# Nanobody designs against a Nitrospira carrier domain

One serine stands out on this target, a carrier domain-containing protein from Nitrospira sp. It sits in an Asp-Ser-Leu motif, where carrier domains typically attach their phosphopantetheine arm. Leucines and acidic residues dot the helices and loop that follow.

Target sequence: MVNNAIEERVREIILERVPKSRKEGLGSTDQLLSGGLLDSLGILDVVTILEQTFDLTVDDEELVPENFESIESISAFIHKKRGAAESGPSKDV

Starting nanobody: EVQLVESGGGLVQAGGSLRLSCVASGIHPRLYYAAWYRQPPGNERDWVATIKLRETEYADSVKGRFTVSRDNAKNTLYLQMNSLEPEDTATYYCWDGLRKIWGQGTLVTVSS

Predicted starting complex, target first:
């Protein structure tokens, strides 16, 4: 439940960019690049939109399939980047 | 909205060098897929060089003389032009391949 907002937003972004025939039933673990849903330029386009949407920067070293292979991977990556930027648990009180 | 502004053009003698800059501005203006094109007077716009994340490509006519590079901290694309020839005279344009936008161009004139 806590990460629902990030994943919902990521899903919306991805659904706008995959083929219409593949939108229904798109799972959070479906492989975006290796599964043929997006090509390499499509992934870079998604990265651009994610940076704008979540106000973050994706470093060149972070542009690897492990981070962007699925909705779940992207959501986890965003959560990790925002956690690192927020400097930890002092905001959890 | 992202905008591209080229600079660094001018008059240079054959054999000389120039460095062109293309500054991207706006919200998150990072250039992931970008290129330089040029339009000689009275001619078509021709591809010069492309830079992607880790790859560069060059037109045969400029290979070995021109180098494209990117400074992500400054959101700037560069074209280092060495050993310039009169045939390099053109307006040079920056292009963002993901956003599909062009800059306004910068004129390079190479005299013999």
């Amino acid at each position: 439940m806590v990460n629902n907002a990030i994943e919902e937003r990521v899903r919306e972004i991805i659904l706008e960019r995959v083929p219409k025939s593949r939108k229904e039933g798109l799972g959070s673990t479906d492989q975006l690049l290796s599964g043929g849903l997006l090509d390499s330029l499509g992934i870079l386009d998604v990265v651009t939109i994610l940076e704008q949407t979540f106000d973050l920067t994706v470093d060149d070293e972070e542009l690897v399939p492990e981070n962007f292979e699925s909705i779940e991977s992207i959501s986890a990556f965003i959560h990790k980047k925002r956690g690192a930027a927020e400097s930890g648990p002092s905001k959890d009180v | 909205e992202v905008q591209l502004v080229e600079s660094g053009g001018g008059l240079v003698q054959a054999g000389g060098s120039l460095r062109l800059s293309c500054v991207a501005s706006g919200i998150h203006p990072r250039l992931y897929y970008a290129a330089w094109y040029r339009q000689p007077p009275g001619n078509e716009r021709d591809w010069v060089a492309t830079i992607k994340l880790r790859e560069t490509e060059y037109a045969d006519s400029v290979k070995g003389r021109f180098t494209v590079s990117r400074d992500n901290a400054k959101n700037t694309l560069y074209l280092q032009m060495n050993s310039l020839e009169p045939e390099d005279t053109a307006t040079y344009y920056c292009w963002d391949g993901l956003r599909k936008i062009w800059g306004q161009g910068t004129l390079v004139t190479v005299s013999s």

That serine is the target's Ser40. Nanobody residues are numbered sequentially along the chain, not by an antibody scheme. All structures and changes in binding described here were computed, and none was measured.

Each design was made from the best one so far, called the reference, and compared with it. The first reference was the starting nanobody, which could not be placed reliably on the target.

## 1. Arg30Ile

With Arg30Ile in the nanobody's CDR1 loop, predicted binding was weaker. A long, positive side chain became a branched hydrocarbon, but neither version had a dependable pose, so no contact explained the loss.

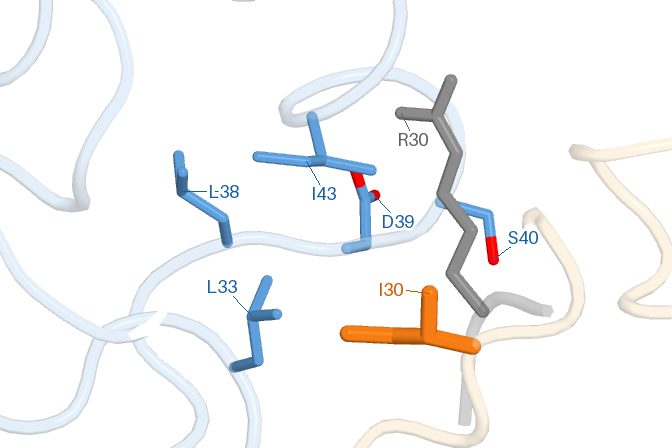
Arg30Ile near target Leu38, Asp39 and Ser40, with the old binder laid onto the new pose (old side chain gray, new one orange, target residues blue). Throughout, dashed lines are the polar contacts of just the one model drawn; only those that persist from model to model count as bonds in the text.

## 2. Arg30Ala and Arg99Gly

Pairing Arg30Ala in CDR1 with Arg99Gly in CDR3 decreased predicted affinity. The position on the target remained uncertain. Shedding two positive charges may have been unhelpful against an acidic protein.

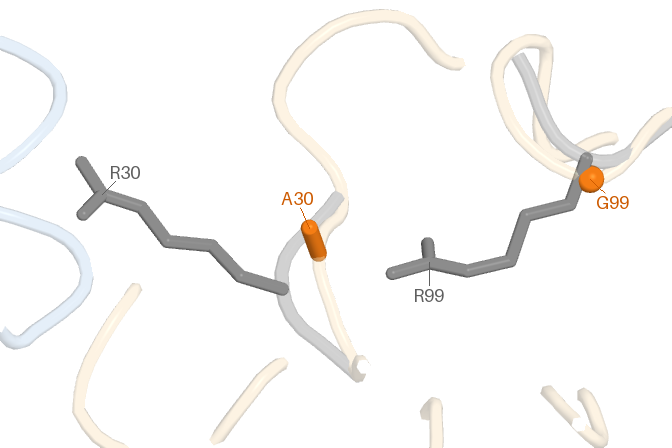
Arg30Ala and Arg99Gly, with the old binder laid onto the new pose and no target residue close enough to draw.

## 3. Arg30Ala and Arg99Ile

Arg30Ala with Arg99Ile also gave weaker predicted binding. Putting hydrophobic bulk at position 99 removed the same charges as before, and again no trustworthy complex emerged.

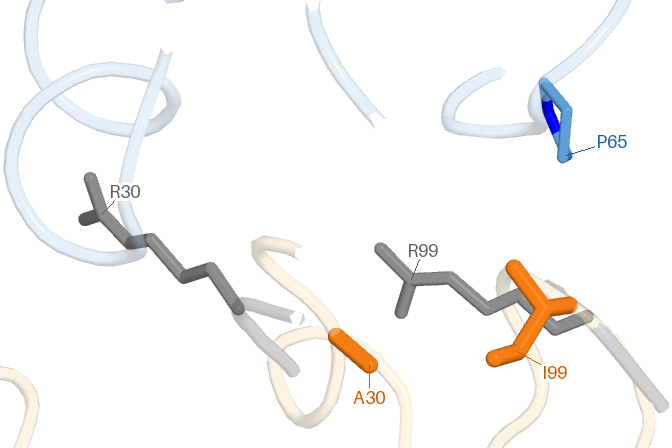
Arg30Ala and Arg99Ile with target Pro65, the old binder laid onto the new pose.

## 4. Ile27Gln and Arg30Thr

Predicted affinity decreased with Ile27Gln and Arg30Thr, both in CDR1. These neutral side chains could form hydrogen bonds, but the model offered no reliable partners for them. Like the earlier designs, this one had given up Arg30.

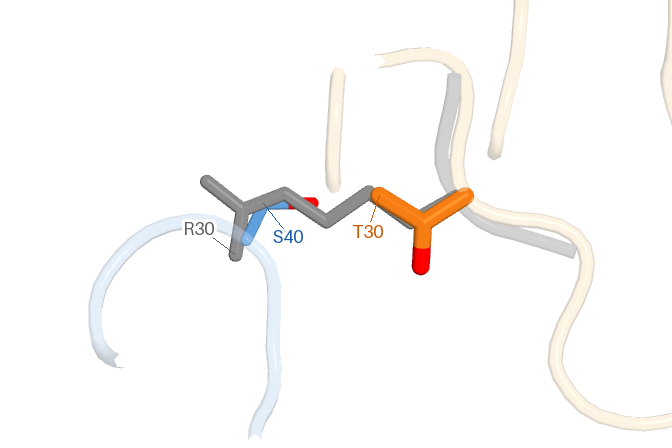
Arg30Thr near target Ser40, with the old binder laid onto the new pose.

## 5. Glu57Lys

Glu57Lys in CDR2 weakened predicted binding. The nanobody became more positive yet still had no settled pose, suggesting that net charge alone was not enough. The starting sequence remained the reference.

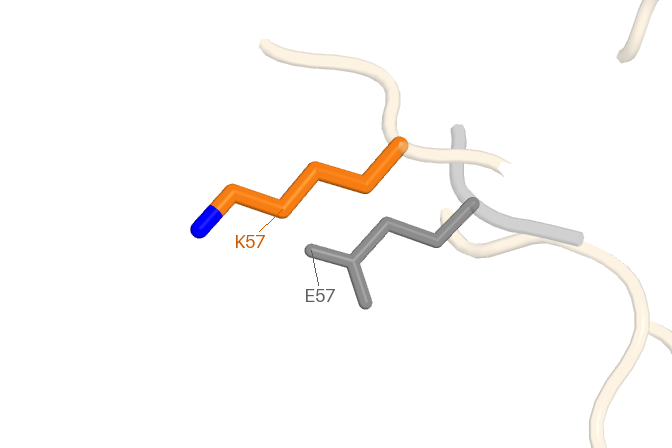
Glu57Lys, with no target residue close enough to draw.

## 6. Tyr32Arg and Arg54Asn

With Tyr32Arg in CDR1 and Arg54Asn in CDR2, predicted binding was much stronger, and this design became the reference. A defined interface appeared. Arg32 formed salt bridges with the target's Glu51 and Asp60 and hydrogen-bonded to the backbone of its Val58, while Asn54 made no lasting contact.

Arginine's broad, positive tip suits a spot lined with carboxylates and backbone oxygens. That made Arg32 a plausible source of the gain, although the two mutations were never separated.

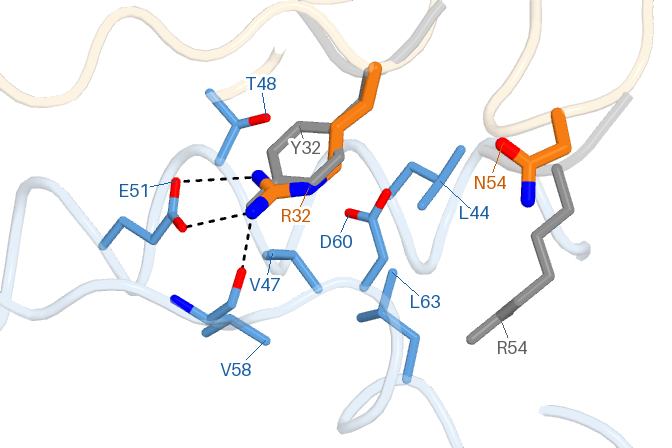
Tyr32Arg and Arg54Asn, with target residues including Glu51, Val58 and Asp60.

## 7. Arg99His

Predicted affinity fell sharply with Arg99His in CDR3. Both side chains rested against the target's Thr48, so the contacts did not account for the drop. Histidine is shorter and mostly neutral, and the lost reach or charge may have mattered.

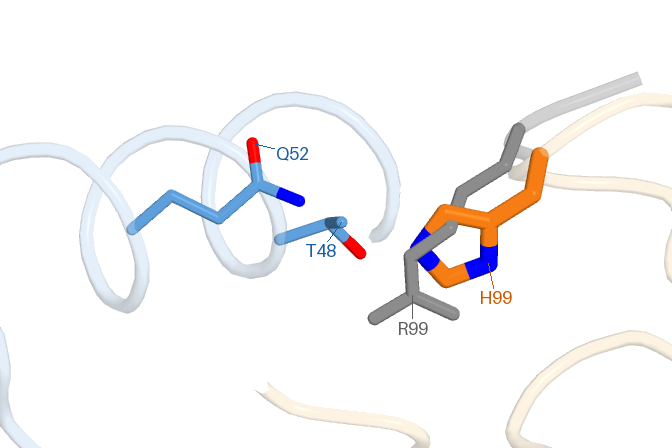
Arg99His beside target Thr48 and Gln52.

## 8. His28Thr

His28Thr in CDR1 made predicted binding much weaker. His28 had lain against the target's Glu51, Gln52, Asp55 and Leu56, where a helix gives way to a loop. It had also hydrogen-bonded to Asp55 and to the backbones of Glu51 and Leu56.

Threonine kept only the packing against Glu51. It was probably too small to replace a flat ring that offers both surface and hydrogen-bonding nitrogens.

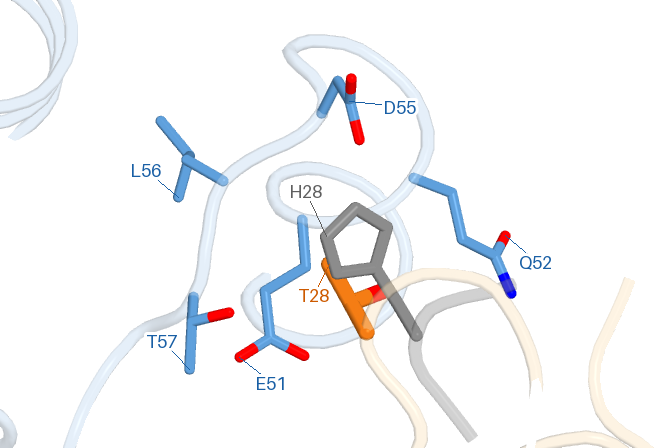
His28Thr with target Glu51, Gln52, Asp55, Leu56 and Thr57.

## 9. Ile27Val

Ile27Val in CDR1 left predicted affinity essentially unchanged. Both residues merely grazed the target's Gln52, so trimming one carbon apparently cost little. The reference kept its isoleucine.

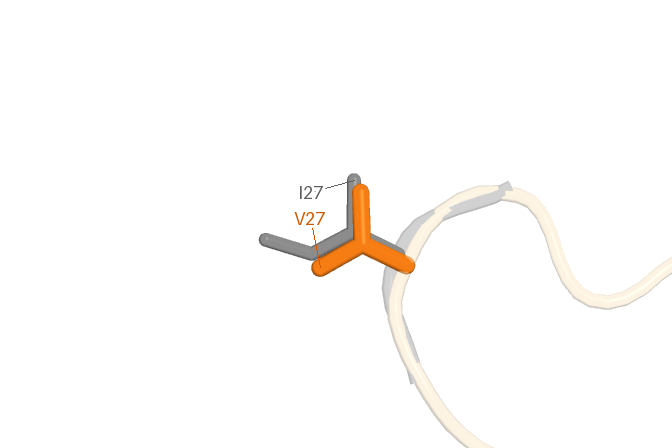
Ile27Val, with no target residue close enough to draw.

## 10. Arg30Met and Arg32Leu

The CDR1 pair Arg30Met and Arg32Leu caused a large decrease in predicted affinity. Both arginines had hydrogen-bonded to the backbone of the target's Val58, and Arg32 had paired with Glu51 and Asp60. Hydrophobic replacements could supply neither charge nor hydrogen-bond donors, which may be why the pose became unreliable. How much each mutation cost was unclear.

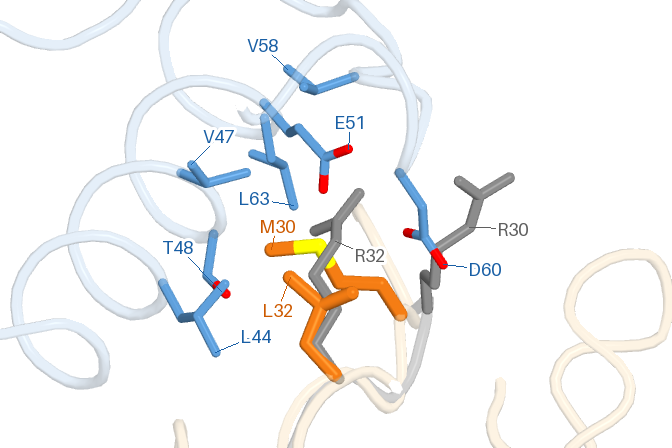
Arg32Leu and Arg30Met laid onto the earlier pose, with target residues including Glu51, Val58 and Asp60.

## 11. His28Lys and Arg32Ile

Predicted binding was far weaker with His28Lys and Arg32Ile, and the nanobody no longer docked convincingly. The changes removed both the ring beside the target's Asp55 and the arginine bridging its Glu51 and Asp60. Lysine restored the net charge, but presumably not the geometry of those interactions.

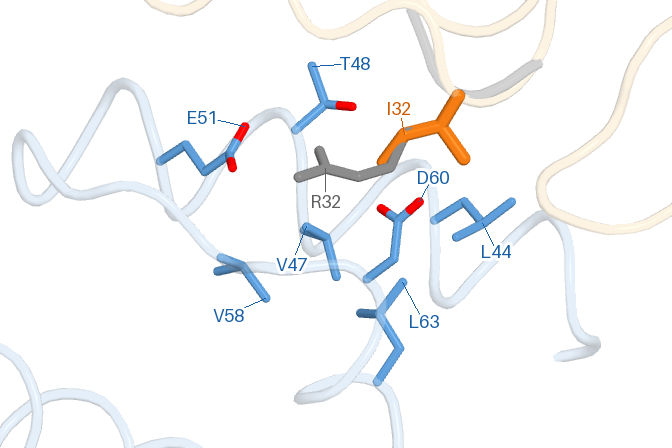
Arg32Ile laid onto the earlier pose, with target residues including Glu51, Val58 and Asp60.

## 12. Ile27Tyr and Leu98Val

Ile27Tyr in CDR1 and Leu98Val in CDR3 increased predicted affinity, and both were carried forward. Where isoleucine had only brushed the target's Gln52, Tyr27 packed against it and hydrogen-bonded to its backbone and to Asp55. Val98 retained leucine's contacts with the target's Leu44 and Asp45, and the nanobody's Arg32 now leaned on Leu44 too.

A ring tipped with a hydroxyl seemed well suited to this polar edge, though neither mutation was tested alone.

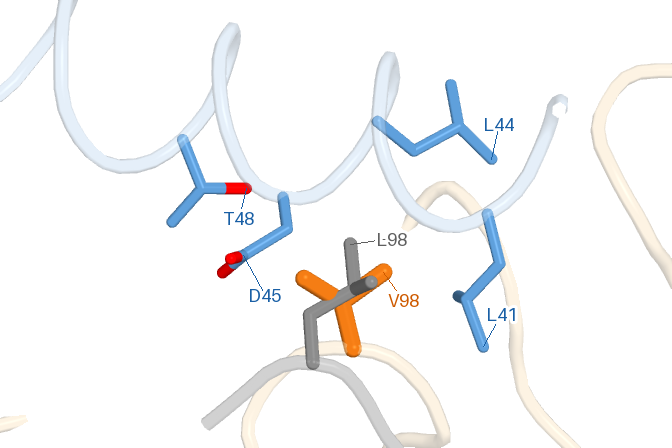
Leu98Val with target Leu41, Leu44, Asp45 and Thr48.

## 13. Tyr33Ile and Gly97Asn

Combining Tyr33Ile in CDR1 with Gly97Asn in CDR3 greatly weakened predicted binding. Tyr33 had covered the target's Leu41, whereas isoleucine met Leu44 instead. Gly97 had been in faint contact with Leu41, and asparagine found no consistent partner. Uncovering that hydrophobic leucine was a possible cause, but either mutation could have contributed.

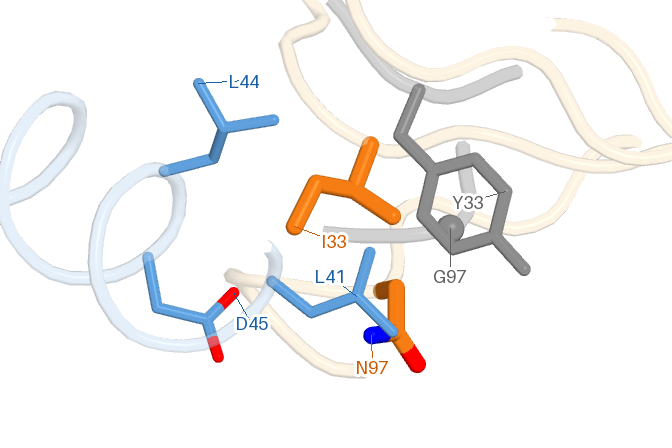
Tyr33Ile and Gly97Asn with target Leu41, Leu44 and Asp45.

## 14. Tyr27Trp and His28Asn

Predicted affinity dropped steeply with Tyr27Trp and His28Asn, and the pose became uncertain. The original CDR1 neighbours had both packed against the target's Gln52 and hydrogen-bonded to Asp55. Tryptophan is bulkier and lacks tyrosine's hydroxyl, while asparagine lacks histidine's ring, so together they probably fitted the end of the helix poorly.

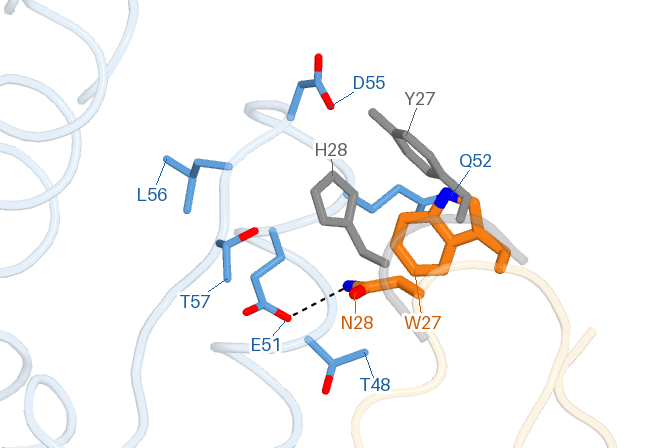
His28Asn and Tyr27Trp, with target residues including Glu51, Gln52, Asp55 and Leu56.

## 15. Gly97Tyr

Gly97Tyr in CDR3 strengthened predicted binding, making this the new reference. Like glycine, the tyrosine only skimmed the target's Leu41, so direct contact did not explain the gain.

The shifts came elsewhere in the nanobody. Tyr27 gained a backbone hydrogen bond with the target's Gln52, and Tyr33 picked up Leu44 as Leu53 let go of it. Tyr97 may have acted indirectly, by stiffening CDR3 or supporting nearby side chains.

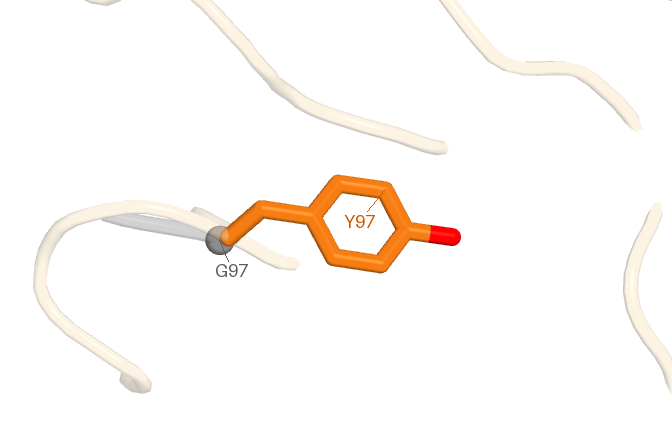
Gly97Tyr, with no target residue close enough to draw.

## 16. Leu53Phe and Tyr97Phe

With Leu53Phe in CDR2 and Tyr97Phe in CDR3, predicted binding was weaker. Phe53 kept leucine's contact with the target's Leu63 and reached Leu44 as well, while position 97 stayed at the fringe of Leu41. The added packing did not explain a loss. Crowding at 53 or the missing hydroxyl at 97 might have been responsible.

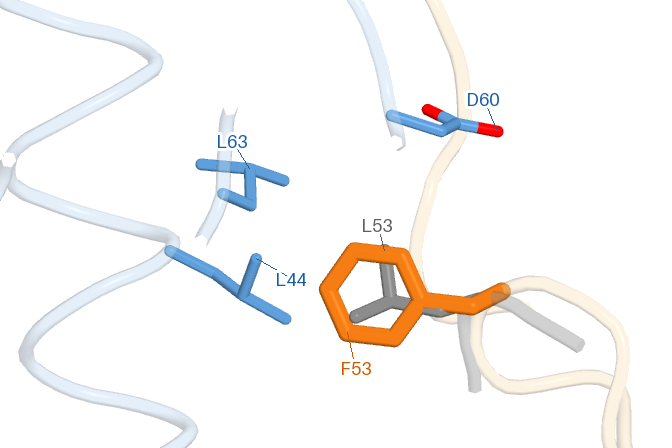
Leu53Phe with target Leu44, Asp60 and Leu63.

## 17. Arg30Glu

Arg30Glu in CDR1 produced a large decrease in predicted affinity. Arg30 had hydrogen-bonded to the backbone of the target's Val58 and formed a salt bridge with Asp59. Glutamate lost these interactions and placed a negative charge near the target's Glu51, most likely turning attraction into repulsion.

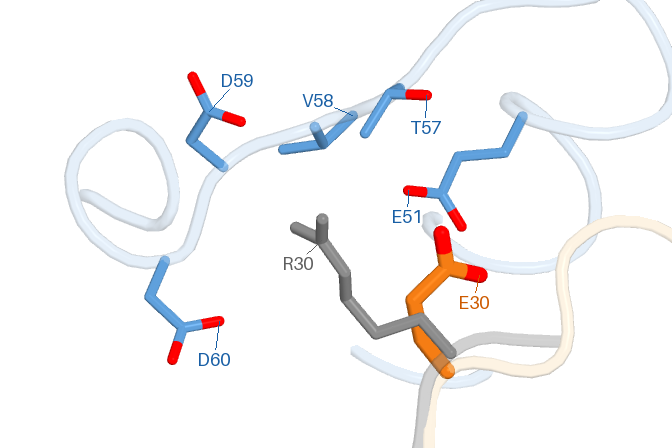
Arg30Glu, with target residues including Glu51, Val58 and Asp59.

## The best design

Design 15 was the best overall, carrying Ile27Tyr, Tyr32Arg, Arg54Asn, Gly97Tyr and Leu98Val. Its predicted binding was much stronger than that of the starting nanobody, and its interface was modelled with confidence.

Final sequence: EVQLVESGGGLVQAGGSLRLSCVASGYHPRLRYAAWYRQPPGNERDWVATIKLNETEYADSVKGRFTVSRDNAKNTLYLQMNSLEPEDTATYYCWDYVRKIWGQGTLVTVSS

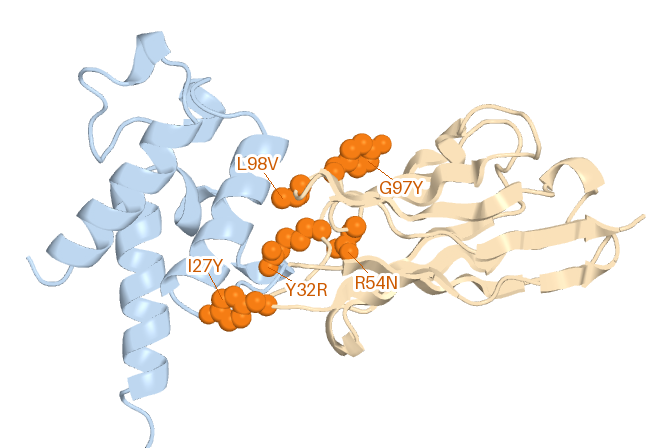
The final complex, with the target pale blue, the binder pale orange and side chains that differ from the start as orange spheres.

## What this target wants from a binder

The predictions favored CDR1 as the core of the interface, with arginines facing the acidic patch. In the final model, Arg30 paired with the target's Asp59 and Arg32 with its Glu51, and both hydrogen-bonded to the Val58 backbone. Beside them, rings able to form hydrogen bonds, Tyr27 and His28, engaged the target's Gln52 and Asp55.

The target's leucines were matched by hydrophobic surfaces: Tyr33 on Leu41 and Leu44, Val98 on Leu44, and Leu53 on Leu63. In CDR3, the predictions preferred tyrosine to glycine at 97 and arginine to histidine at 99, for reasons the contacts left open. The nanobody's Lys52 hydrogen-bonded to the target's Ser40, and framework residues Arg70 and Asn72 met Asp60, though none of these three was varied.

The clearest things to avoid, by these predictions, were a negative charge at 30 and a small side chain such as threonine at 28. Designs with hydrophobic replacements for Arg32, isoleucine at 33, tryptophan at 27 or phenylalanine at 53 also fared worse, although each carried a second mutation.